# Mutations at an antibody interface with a Myxococcota CAP domain protein

The target was a CAP domain-containing protein from Myxococcota, possibly a single domain of it: MRSYALITAAALFSLSSTACGSDSDDGAESSGGAVSTSASALCVDLINKHRASIMLPPYQRWEDAEVCSSEQAEADAASGSPHGAFSQCGESAQNECPGWAGKPEEMIEGCLQMMWDEGPGEDFSKHGHFINMSSTEYTMAACGFFETDDGQVWSIQNFK

The starting binder was an antibody Fv: VH: EVQLVESGGGLVKPGGSLRLSCAASGFTFSKYYMHWVRQTPEKRLEWVATIDLKGSYTYFPDSVKGRFTISRDNAKNSLYLQMNSLRAEDTAVYYCARGDYYYNVPIPGLMAVWGQGTTVTVSS VL: DIVMTQTPLSLSVTPGQPASISCKSSQRLVDNNKLTQLNWYLQKPGQSPQLLIYYASNRFSGVPDRFSGSGSGTDFTLKISRVEAEDVGVYYCMQLLDTTITFGGGTKVEIK

The predicted pose of the binder on its target:
């Protein structure tokens, strides 16, 4: 059985948002403010709605990794490189929403729908987000968010 | 060869209980969603229950919810249906069926392998 | 609950002639990954059901190419381009929406 320790290459969703201008919060503890906590719970709920539509069991919300996941989103926004901080939060796989417009609670539904719409398939470069969201190998998911100064949102979904 | 063999059917009075078994062979049982589907004397097919790979999640239509329980023993390659508070309308041939995969995703509705069925008759 | 209505209830076909079976759902069968979860099964006399078509139009392995499925939304069709003696039996459509599985009432196909 093959491990999915390799990074999910969701970077192809990147709009041409530049990595310029994000203040470095590299290594800084993410503020786990009420907005971040609310969006992180909604994100897992939305993933689990998609899973339920095909009778898959829900992922358990992995609260312990939410701050780390937000720090990954911040680091990737600063570098402009999706999945750049992969493997730093104990995750086995990762999806990413790079540079989306709107607030975290607004953008995450559309981003997860785009990922789910990839559907089943063997080619990880085309189906990797769906594969991670529909896995029977992972049991937990954590979502993190970072808002850039120019009003974009980066979001990380970590699975184990 | 892939096989599913049901057993445990019989005649039972209304209000009684019965336990069906399904023995699986020829595949890795623990990797598949499993179902019970029944066929009434009128030849209608009715979905009865679904269970996930580990047995942690189960699904039922309202008609049997609360009366029927589905379980599996992956070490024994066996699927079970416990039927309580039986009614005349539960009279049917009961099939176990295996959910299949579309690529690497289990899709429960892809019931590609079925057993031969076991007959349950609920009558005074 | 979703109701799956099949027509006709039965059909008697001269060998070599086409057959068409309709399945209508009481709700749109709109999937979350753009695949319509509508399947067709055949139960031959004395046998268990066997899968013919999945996701409305995909033939299952080993199913002859004279079988084809089509449709979307609420209206689905199974066609047999040339009916053979081995095609006799009862045909069922089936849907999965959310966590509920529902079968159509069946269409009996006979050779005359």
């Amino acid at each position: 059985m093959r491990s999915y320790a390799l990074i999910t290459a969701a970077a192809l969703f990147s709009l041409s948002s530049t990595a310029c201008g994000s203040d470095s919060d590299d290594g800084a503890e993410s503020s786990g403010g009420a907005v971040s906590t609310s969006a992180s719970a909604l994100c897992v709920d939305l993933i689990n709605k998609h899973r339920a539509s095909i009778m898959l069991p829900p992922y358990q919300r992995w609260e312990d990794a939410e701050v780390c996941s937000s720090e990954q989103a911040e680091a990737d926004a600063a570098s402009g490189s999706p999945h750049g901080a992969f493997s730093q939060c104990g995750e086995s796989a990762q999806n990413e929403c790079p540079g989306w417009a709107g607030k975290p609670e607004e953008m995450i539904e559309g981003c997860l729908q785009m990922m789910w719409d990839e559907g089943p398939g063997e080619d990880f470069s085309k189906h990797g987000h769906f594969i991670n969201m529909s896995s029977t190998e992972y049991t937990m998911a954590a979502c993190g968010f970072f808002e850039t100064d120019d009003g974009q949102v980066w979001s990380i979904q970590n699975f184990k | 060869e892939v096989q599913l063999v049901e057993s445990g059917g019989g005649l039972v009075k209304p209000g009684g209980s019965l336990r069906l078994s399904c023995a699986a062979s020829g595949f890795t049982f623990s990797k598949y969603y499993m179902h019970w589907v029944r066929q009434t004397p009128e030849k209608r097919l009715e979905w009865v229950a679904t269970i996930d790979l580990k047995g942690s999640y189960t699904y039922f239509p309202d008609s049997v919810k609360g009366r029927f329980t589905i379980s599996r023993d992956n070490a024994k390659n066996s699927l079970y249906l416990q039927m309580n508070s039986l009614r005349a309308e539960d009279t049917a041939v009961y099939y176990c069926a295996r959910g299949d995969y579309y690529y690497n995703v289990p899709i429960p509705g892809l019931m590609a392998v079925w057993g031969q069925g076991t007959t349950v008759t609920v009558s005074s | 609950d979703i109701v799956m209505t099949q027509t006709p209830l039965s059909l008697s076909v001269t060998p070599g002639q086409p057959a068409s079976i309709s399945c209508k759902s009481s709700q749109r069968l709109v999937d979350n990954n753009k695949l319509t979860q509508l399947n067709w099964y055949l139960q031959k006399p004395g046998q268990s059901p066997q899968l013919l078509i999945y996701y409305a139009s995909n033939r299952f392995s080993g199913v002859p190419d004279r079988f084809s499925g089509s449709g979307s939304g609420t209206d689905f069709t199974l066609k047999i381009s040339r009916v053979e003696a081995e095609d006799v039996g009862v045909y069922y459509c089936m849907q999965l929406l959310d966590t509920t599985i529902t079968f159509g009432g069946g269409t009996k196909v006979e050779i005359k």

The site had two main parts. In the target segment A52–P58, the loop residue M55 was surrounded by VH Y33, W47, T50, Y59 and P108 and by VL L96 and I101. Target helices and loops between W116 and T136 met mainly CDR-H3 and CDR-L1.

Numbering is sequential along each chain and follows no antibody scheme, and binder residues are marked VH or VL. All structures and outcomes below are a structural model's predictions, plausible but untested by experiment. Each mutant was built on and compared with the current lead, initially the starting design.

## 1. VH K31S + VH Y103F

VH K31 had no stable target contact, while VH Y103 lay against target P120, G121 and E122. Predicted binding was essentially unchanged, and neither mutation was kept. The serine likewise made no lasting contact and the phenylalanine covered the same loop, suggesting that the tyrosine hydroxyl contributed little.

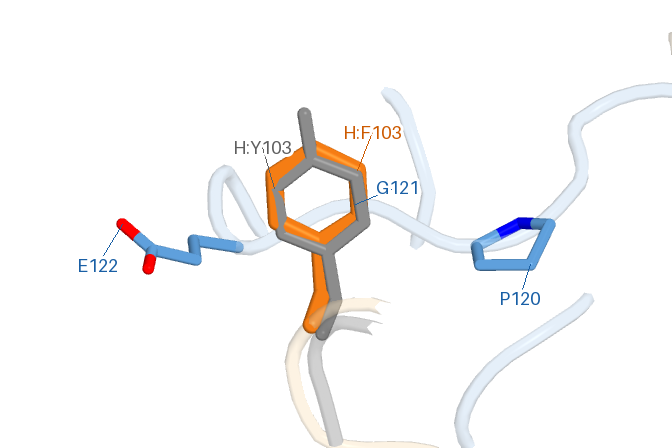
VH Y103F beside target P120, G121 and E122, with the old side chain gray, the new one orange and target residues blue. Only one of the repeated predictions is pictured each time, with dashes for its possible hydrogen bonds; some don't hold up in repeat predictions, and the text doesn't count them.

## 2. VH Y59N + VL K34L

VH Y59 rested on target M55 and hydrogen-bonded to its backbone, and VL K34 contacted target D117. The calculation strongly disfavored this mutant, which was discarded. It could not be placed reliably on the target. Losing an aromatic wall beside the methionine, or a positive charge near the aspartate, could have been responsible.

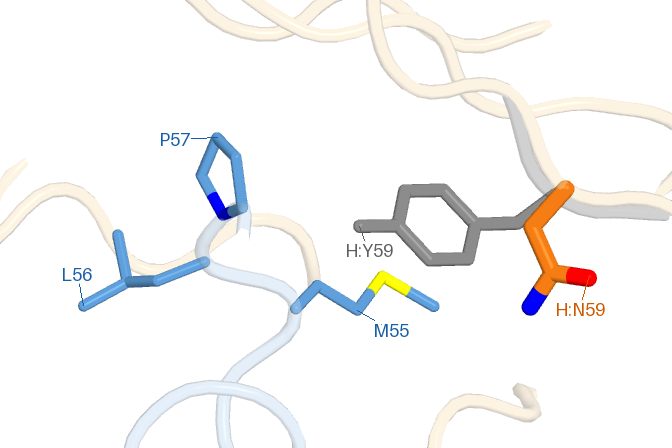
VH Y59N laid onto the earlier design's pose, near target M55, L56 and P57.

## 3. VH L53H + VH P108V

VH L53 touched target T136, and VH P108 touched target I54 and M55. The calculation showed no clear preference, so the current lead stood. Histidine maintained the threonine contact, while valine retained only the methionine. Both positions appeared to tolerate some change in shape.

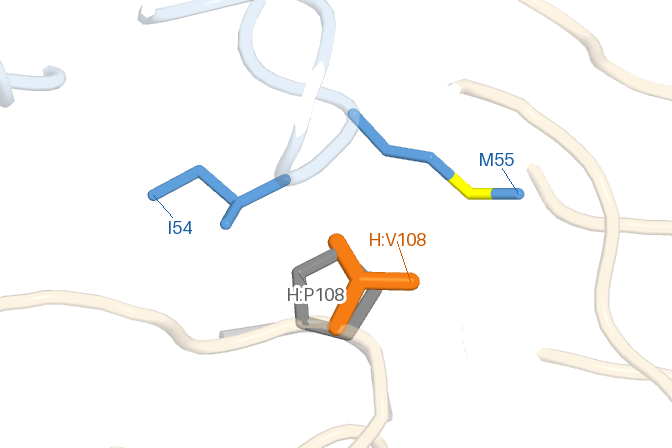
VH P108V with target I54 and M55, the old binder laid onto the new pose.

## 4. VH T50W + VH L53T

VH T50 lined the pocket around target M55, and VH L53 sat against target T136. Together the mutations were predicted to weaken binding greatly and were dropped. No dependable bound structure emerged. Tryptophan plausibly crowded the space occupied by the methionine, although the shorter side chain at VH 53 may also have mattered.

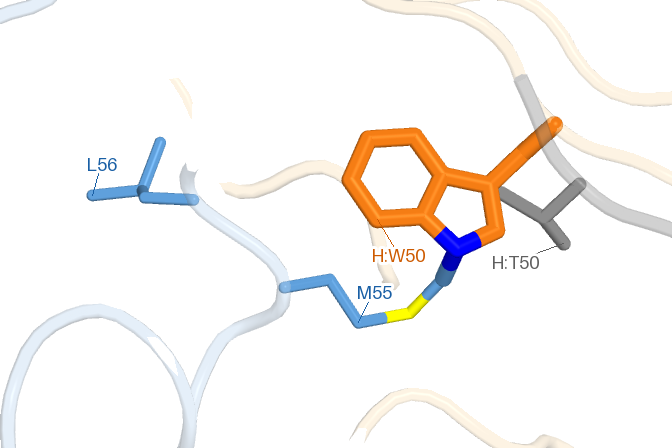
VH T50W near target M55 and L56.

## 5. VH Y33F + VL D31E

VH Y33, in CDR-H1, contacted target M55 and hydrogen-bonded to its backbone, whereas VL D31 had no steady partner on the target. This pair was predicted to strengthen binding, and the mutant became the current lead. Lacking the hydroxyl, VH F33 gave up the hydrogen bond and lay against target L56 and P57, nonpolar neighbors suited to a phenyl ring. VL E31 still made no stable contact, but an indirect contribution could not be excluded.

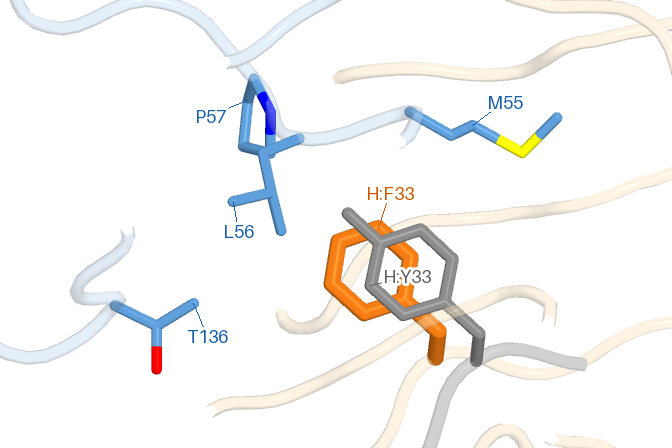
VH Y33F with target M55, L56, P57 and T136.

## 6. VH Y101F + VL I101V

VH Y101 only grazed target T136, while VL I101 helped enclose target M55. The mutant was heavily disfavored by the calculation and set aside. Its placement was too uncertain to assign contacts. Removing a methyl group may have loosened the methionine pocket, or the lost tyrosine hydroxyl may have supported the conformation of CDR-H3.

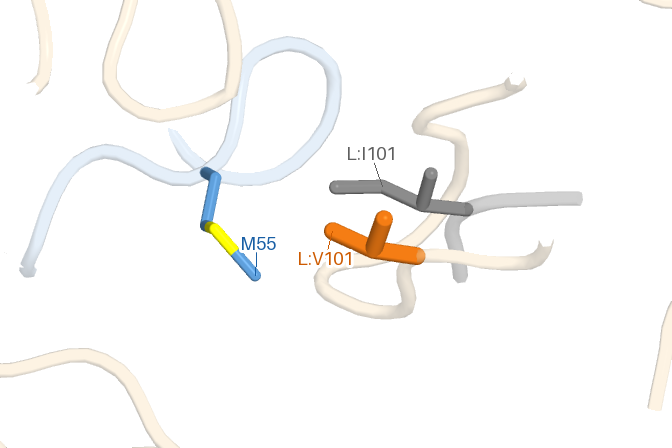
VL I101V beside target M55.

## 7. VH F33Y + VL T99G

VH F33 rested on target L56 and P57, and VL T99 brushed target A52 and M55. Modelled binding stayed about level, and the current lead was retained. Tyrosine recovered its contact and backbone hydrogen bond with target M55, while glycine remained marginal. Either ring therefore seemed acceptable at VH 33, which cautioned against crediting phenylalanine alone for mutant 5.

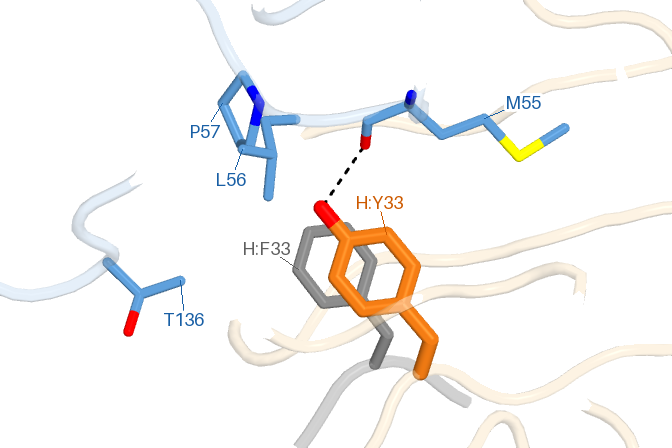
VH F33Y with target M55, L56, P57 and T136.

## 8. VH F33V + VL N32Q

The VH F33 ring met target L56 and P57, while VL N32 made only glancing contact with target H50 and Q113. A large loss of binding was predicted, and the pair was rejected. Valine no longer engaged the ring's partners and scarcely reached target M55, while glutamine hydrogen-bonded to target S53. The new bond may have failed to offset the lost aromatic surface, or may itself have reflected a poorer fit.

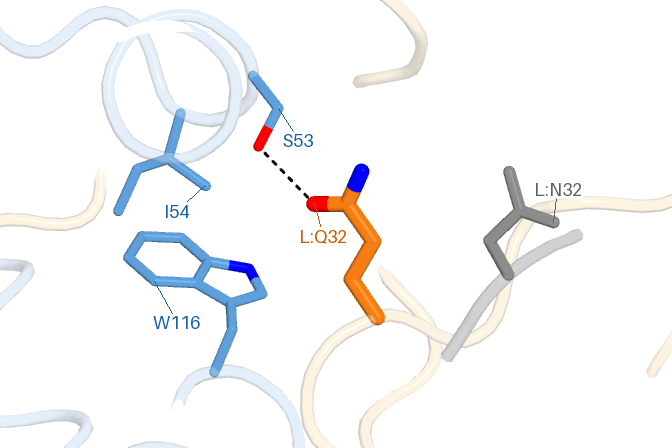
VL N32Q with target S53, I54 and W116, the old binder laid onto the new pose.

## 9. VH F33L + VH Y103N

These mutations replaced the rings lying against target L56 and P57 (VH F33) and target G121 and E122 (VH Y103). The calculation weighed heavily against them, leaving the current lead in place. No trustworthy complex was obtained. Since phenylalanine and tyrosine had both been tolerated at each position, a broad, flat side chain was probably important at one or both.

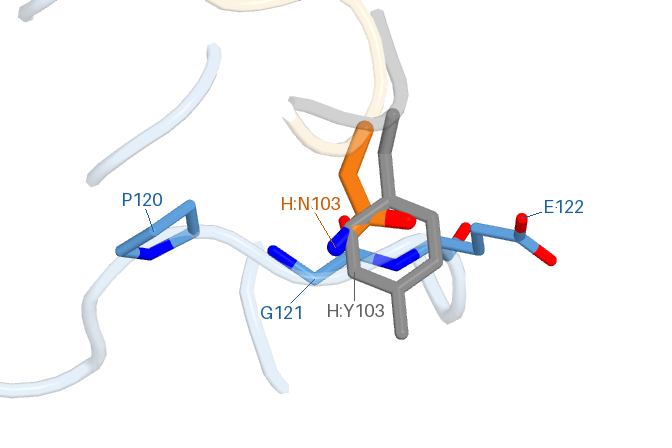
VH Y103N near target P120, G121 and E122.

## 10. VH Y102V + VH N104M

Within CDR-H3, VH Y102 contacted target P120, and VH N104 skimmed target G121 and I131. Predicted binding fell sharply, and neither mutation was carried forward. The binding geometry was unresolved. Short, β-branched valine may have reached the proline poorly, or replacing the asparagine may have disturbed the loop.

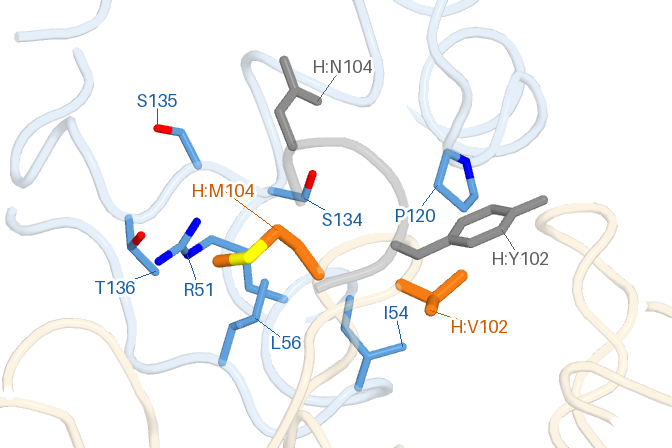
VH Y102V + VH N104M laid onto the earlier design's pose, with target residues including I54, P120, S134 and T136.

## 11. VH F33Y + VL D98N

VH F33 lay against target L56 and P57, and VL D98 sat at the fringe of target A52–M55. The calculation was largely indifferent, so the current lead remained. Tyrosine again touched target M55 and bonded to its backbone, and asparagine only grazed target S53. Elsewhere, VL L35 lost contact with target F130. The charge at VL 98 appeared dispensable.

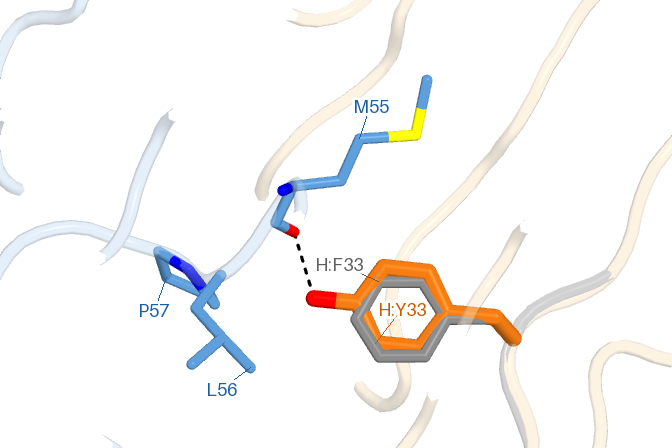
VH F33Y with target M55, L56 and P57, the old binder laid onto the new pose.

## 12. VH L53Q + VH Y102L

VH L53 made a nonpolar contact with target T136, and VH Y102 leaned on target P120. The calculation strongly favored this mutant, which became the current lead. Glutamine kept the threonine contact and added a hydrogen bond, which neither leucine nor histidine had formed there. VH L102 still met the proline, suggesting that a nonpolar side chain of sufficient reach could replace the ring. The new bond offered a reasonable explanation, but neither mutation was tested alone.

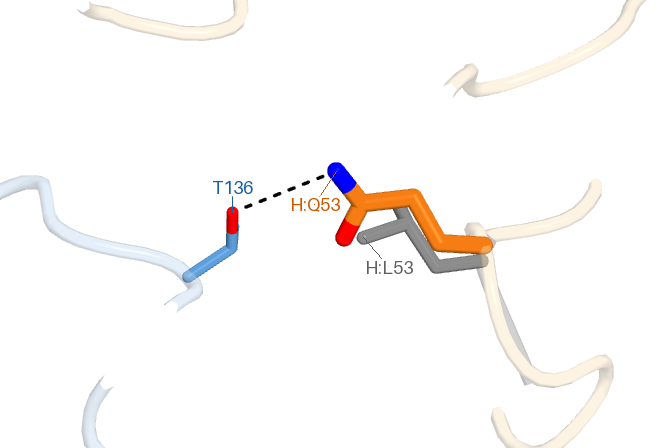
VH L53Q beside target T136.

## 13. VL Q37W + VL T99H

In the current lead, VL Q37 hydrogen-bonded to the backbone of target S53 and touched target I54, while VL T99 contacted target A52. The mutations were predicted to weaken binding and were not retained. Tryptophan and histidine preserved the isoleucine and alanine contacts, but the serine bond disappeared. VL N32 also lost its bond to the target D117 backbone, although VH Y59 gained one to the target M55 backbone. Poorer polar anchoring of CDR-L1 was a likely cause.

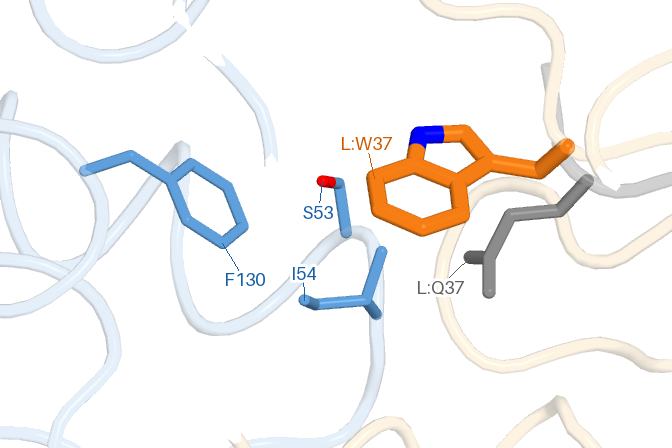
VL Q37W with target S53, I54 and F130.

## 14. VH F33Y + VL K34S

VH F33 contacted target L56 and P57, and VL K34 lay loosely along target D117–P120 and H127. Binding was predicted to be much weaker, and the mutant was discarded. Tyrosine resumed its interactions with target M55, while serine only brushed target D117. VH D52 lost contact with target P57, and VL N32 lost its bond to the target D117 backbone. Because VH F33Y had been tolerated, albeit in an earlier lead, suspicion fell on removing a positive charge beside acidic target residues, as in mutant 2.

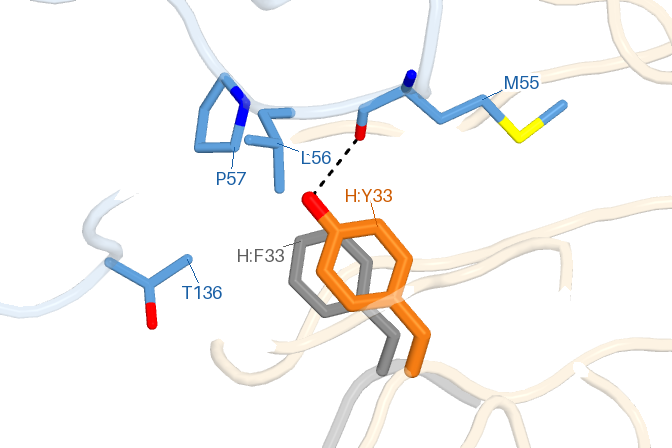
VH F33Y near target M55, L56, P57 and T136.

## 15. VH F33Y + VL L35S

VH F33 sat against target L56 and P57, while VL L35 bridged target W116 and F130. This pair was strongly disfavored by the calculation and dropped. Tyrosine returned to target M55, and serine made only faint contact with target W116 and D117. VH V105 lost target F130 and VH D52 lost target P57, although VH I107 reached target P120 and VH Y59 bonded to the target M55 backbone. A small polar residue probably left the target's aromatic patch poorly covered, though its effect was not isolated.

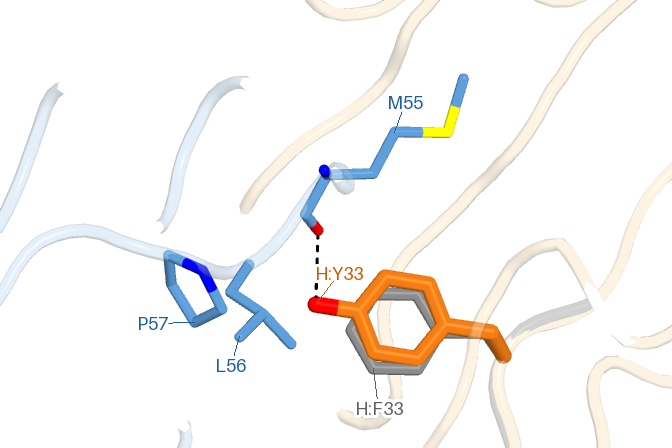
VH F33Y beside target M55, L56 and P57, with the old binder laid onto the new pose.

## 16. VH L102R + VH N104R

VH L102 rested on target P120, and VH N104 lightly touched target G121 and I131. Weaker binding was predicted, and the current lead was kept. VH R102 found no stable partner, and VH R104 merely skimmed target F124 and I131. VH V105 gained target I131 and VL D98 formed a backbone-to-backbone hydrogen bond with target S53, while VL T99 lost target A52. Flexible, charged arginine seemed a poor match for the nonpolar proline.

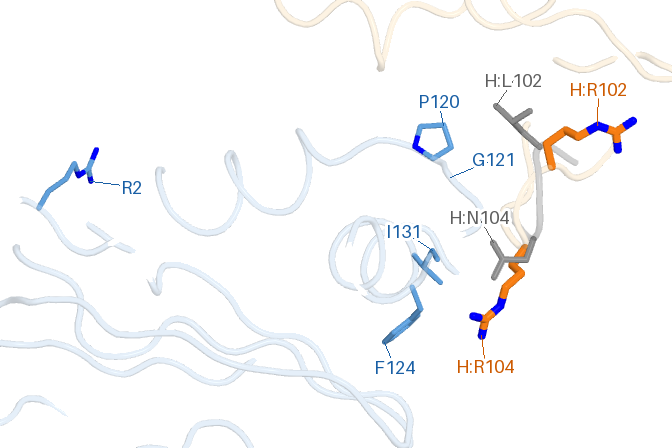
VH L102R + VH N104R with target residues including P120, G121, F124 and I131.

## The final design and the preferences of the site

The best design was mutant 12, carrying VH Y33F + VH L53Q + VH Y102L + VL D31E, and it was predicted to bind far more strongly than the start.

Its sequence was: VH: EVQLVESGGGLVKPGGSLRLSCAASGFTFSKYFMHWVRQTPEKRLEWVATIDQKGSYTYFPDSVKGRFTISRDNAKNSLYLQMNSLRAEDTAVYYCARGDYLYNVPIPGLMAVWGQGTTVTVSS VL: DIVMTQTPLSLSVTPGQPASISCKSSQRLVENNKLTQLNWYLQKPGQSPQLLIYYASNRFSGVPDRFSGSGSGTDFTLKISRVEAEDVGVYYCMQLLDTTITFGGGTKVEIK

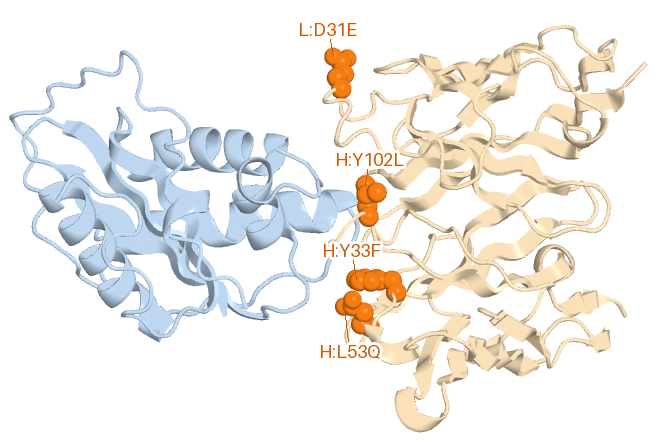
The final complex, with the target pale blue, the binder pale orange and side chains that differ from the start as orange spheres.

The predictions favored a close-fitting, largely nonpolar pocket for target M55, formed by VH W47, T50, Y59 and P108 with VL L96 and I101. Beside it, they preferred an aromatic ring at VH 33, while VH Y57 covered target P57 and P58. On the other part of the site, the favored arrangement placed leucine at VH 102 against target P120, a ring at VH 103 along target P120–E122, and VL L35 over target W116 and F130. Amide side chains supplied hydrogen bonds, from VH Q53 to target T136 and from VL Q37 and N32 to the target backbone at S53 and D117.

The calculation disfavored mutants that crowded or trimmed the methionine pocket at VH 50, VH 59 or VL 101, removed the rings at VH 33 and 103, or put valine or arginine at VH 102 while replacing VH N104. It also disfavored those that replaced VL N32, K34, L35 or Q37. Because mutations were made in pairs, each single-position preference remained an inference.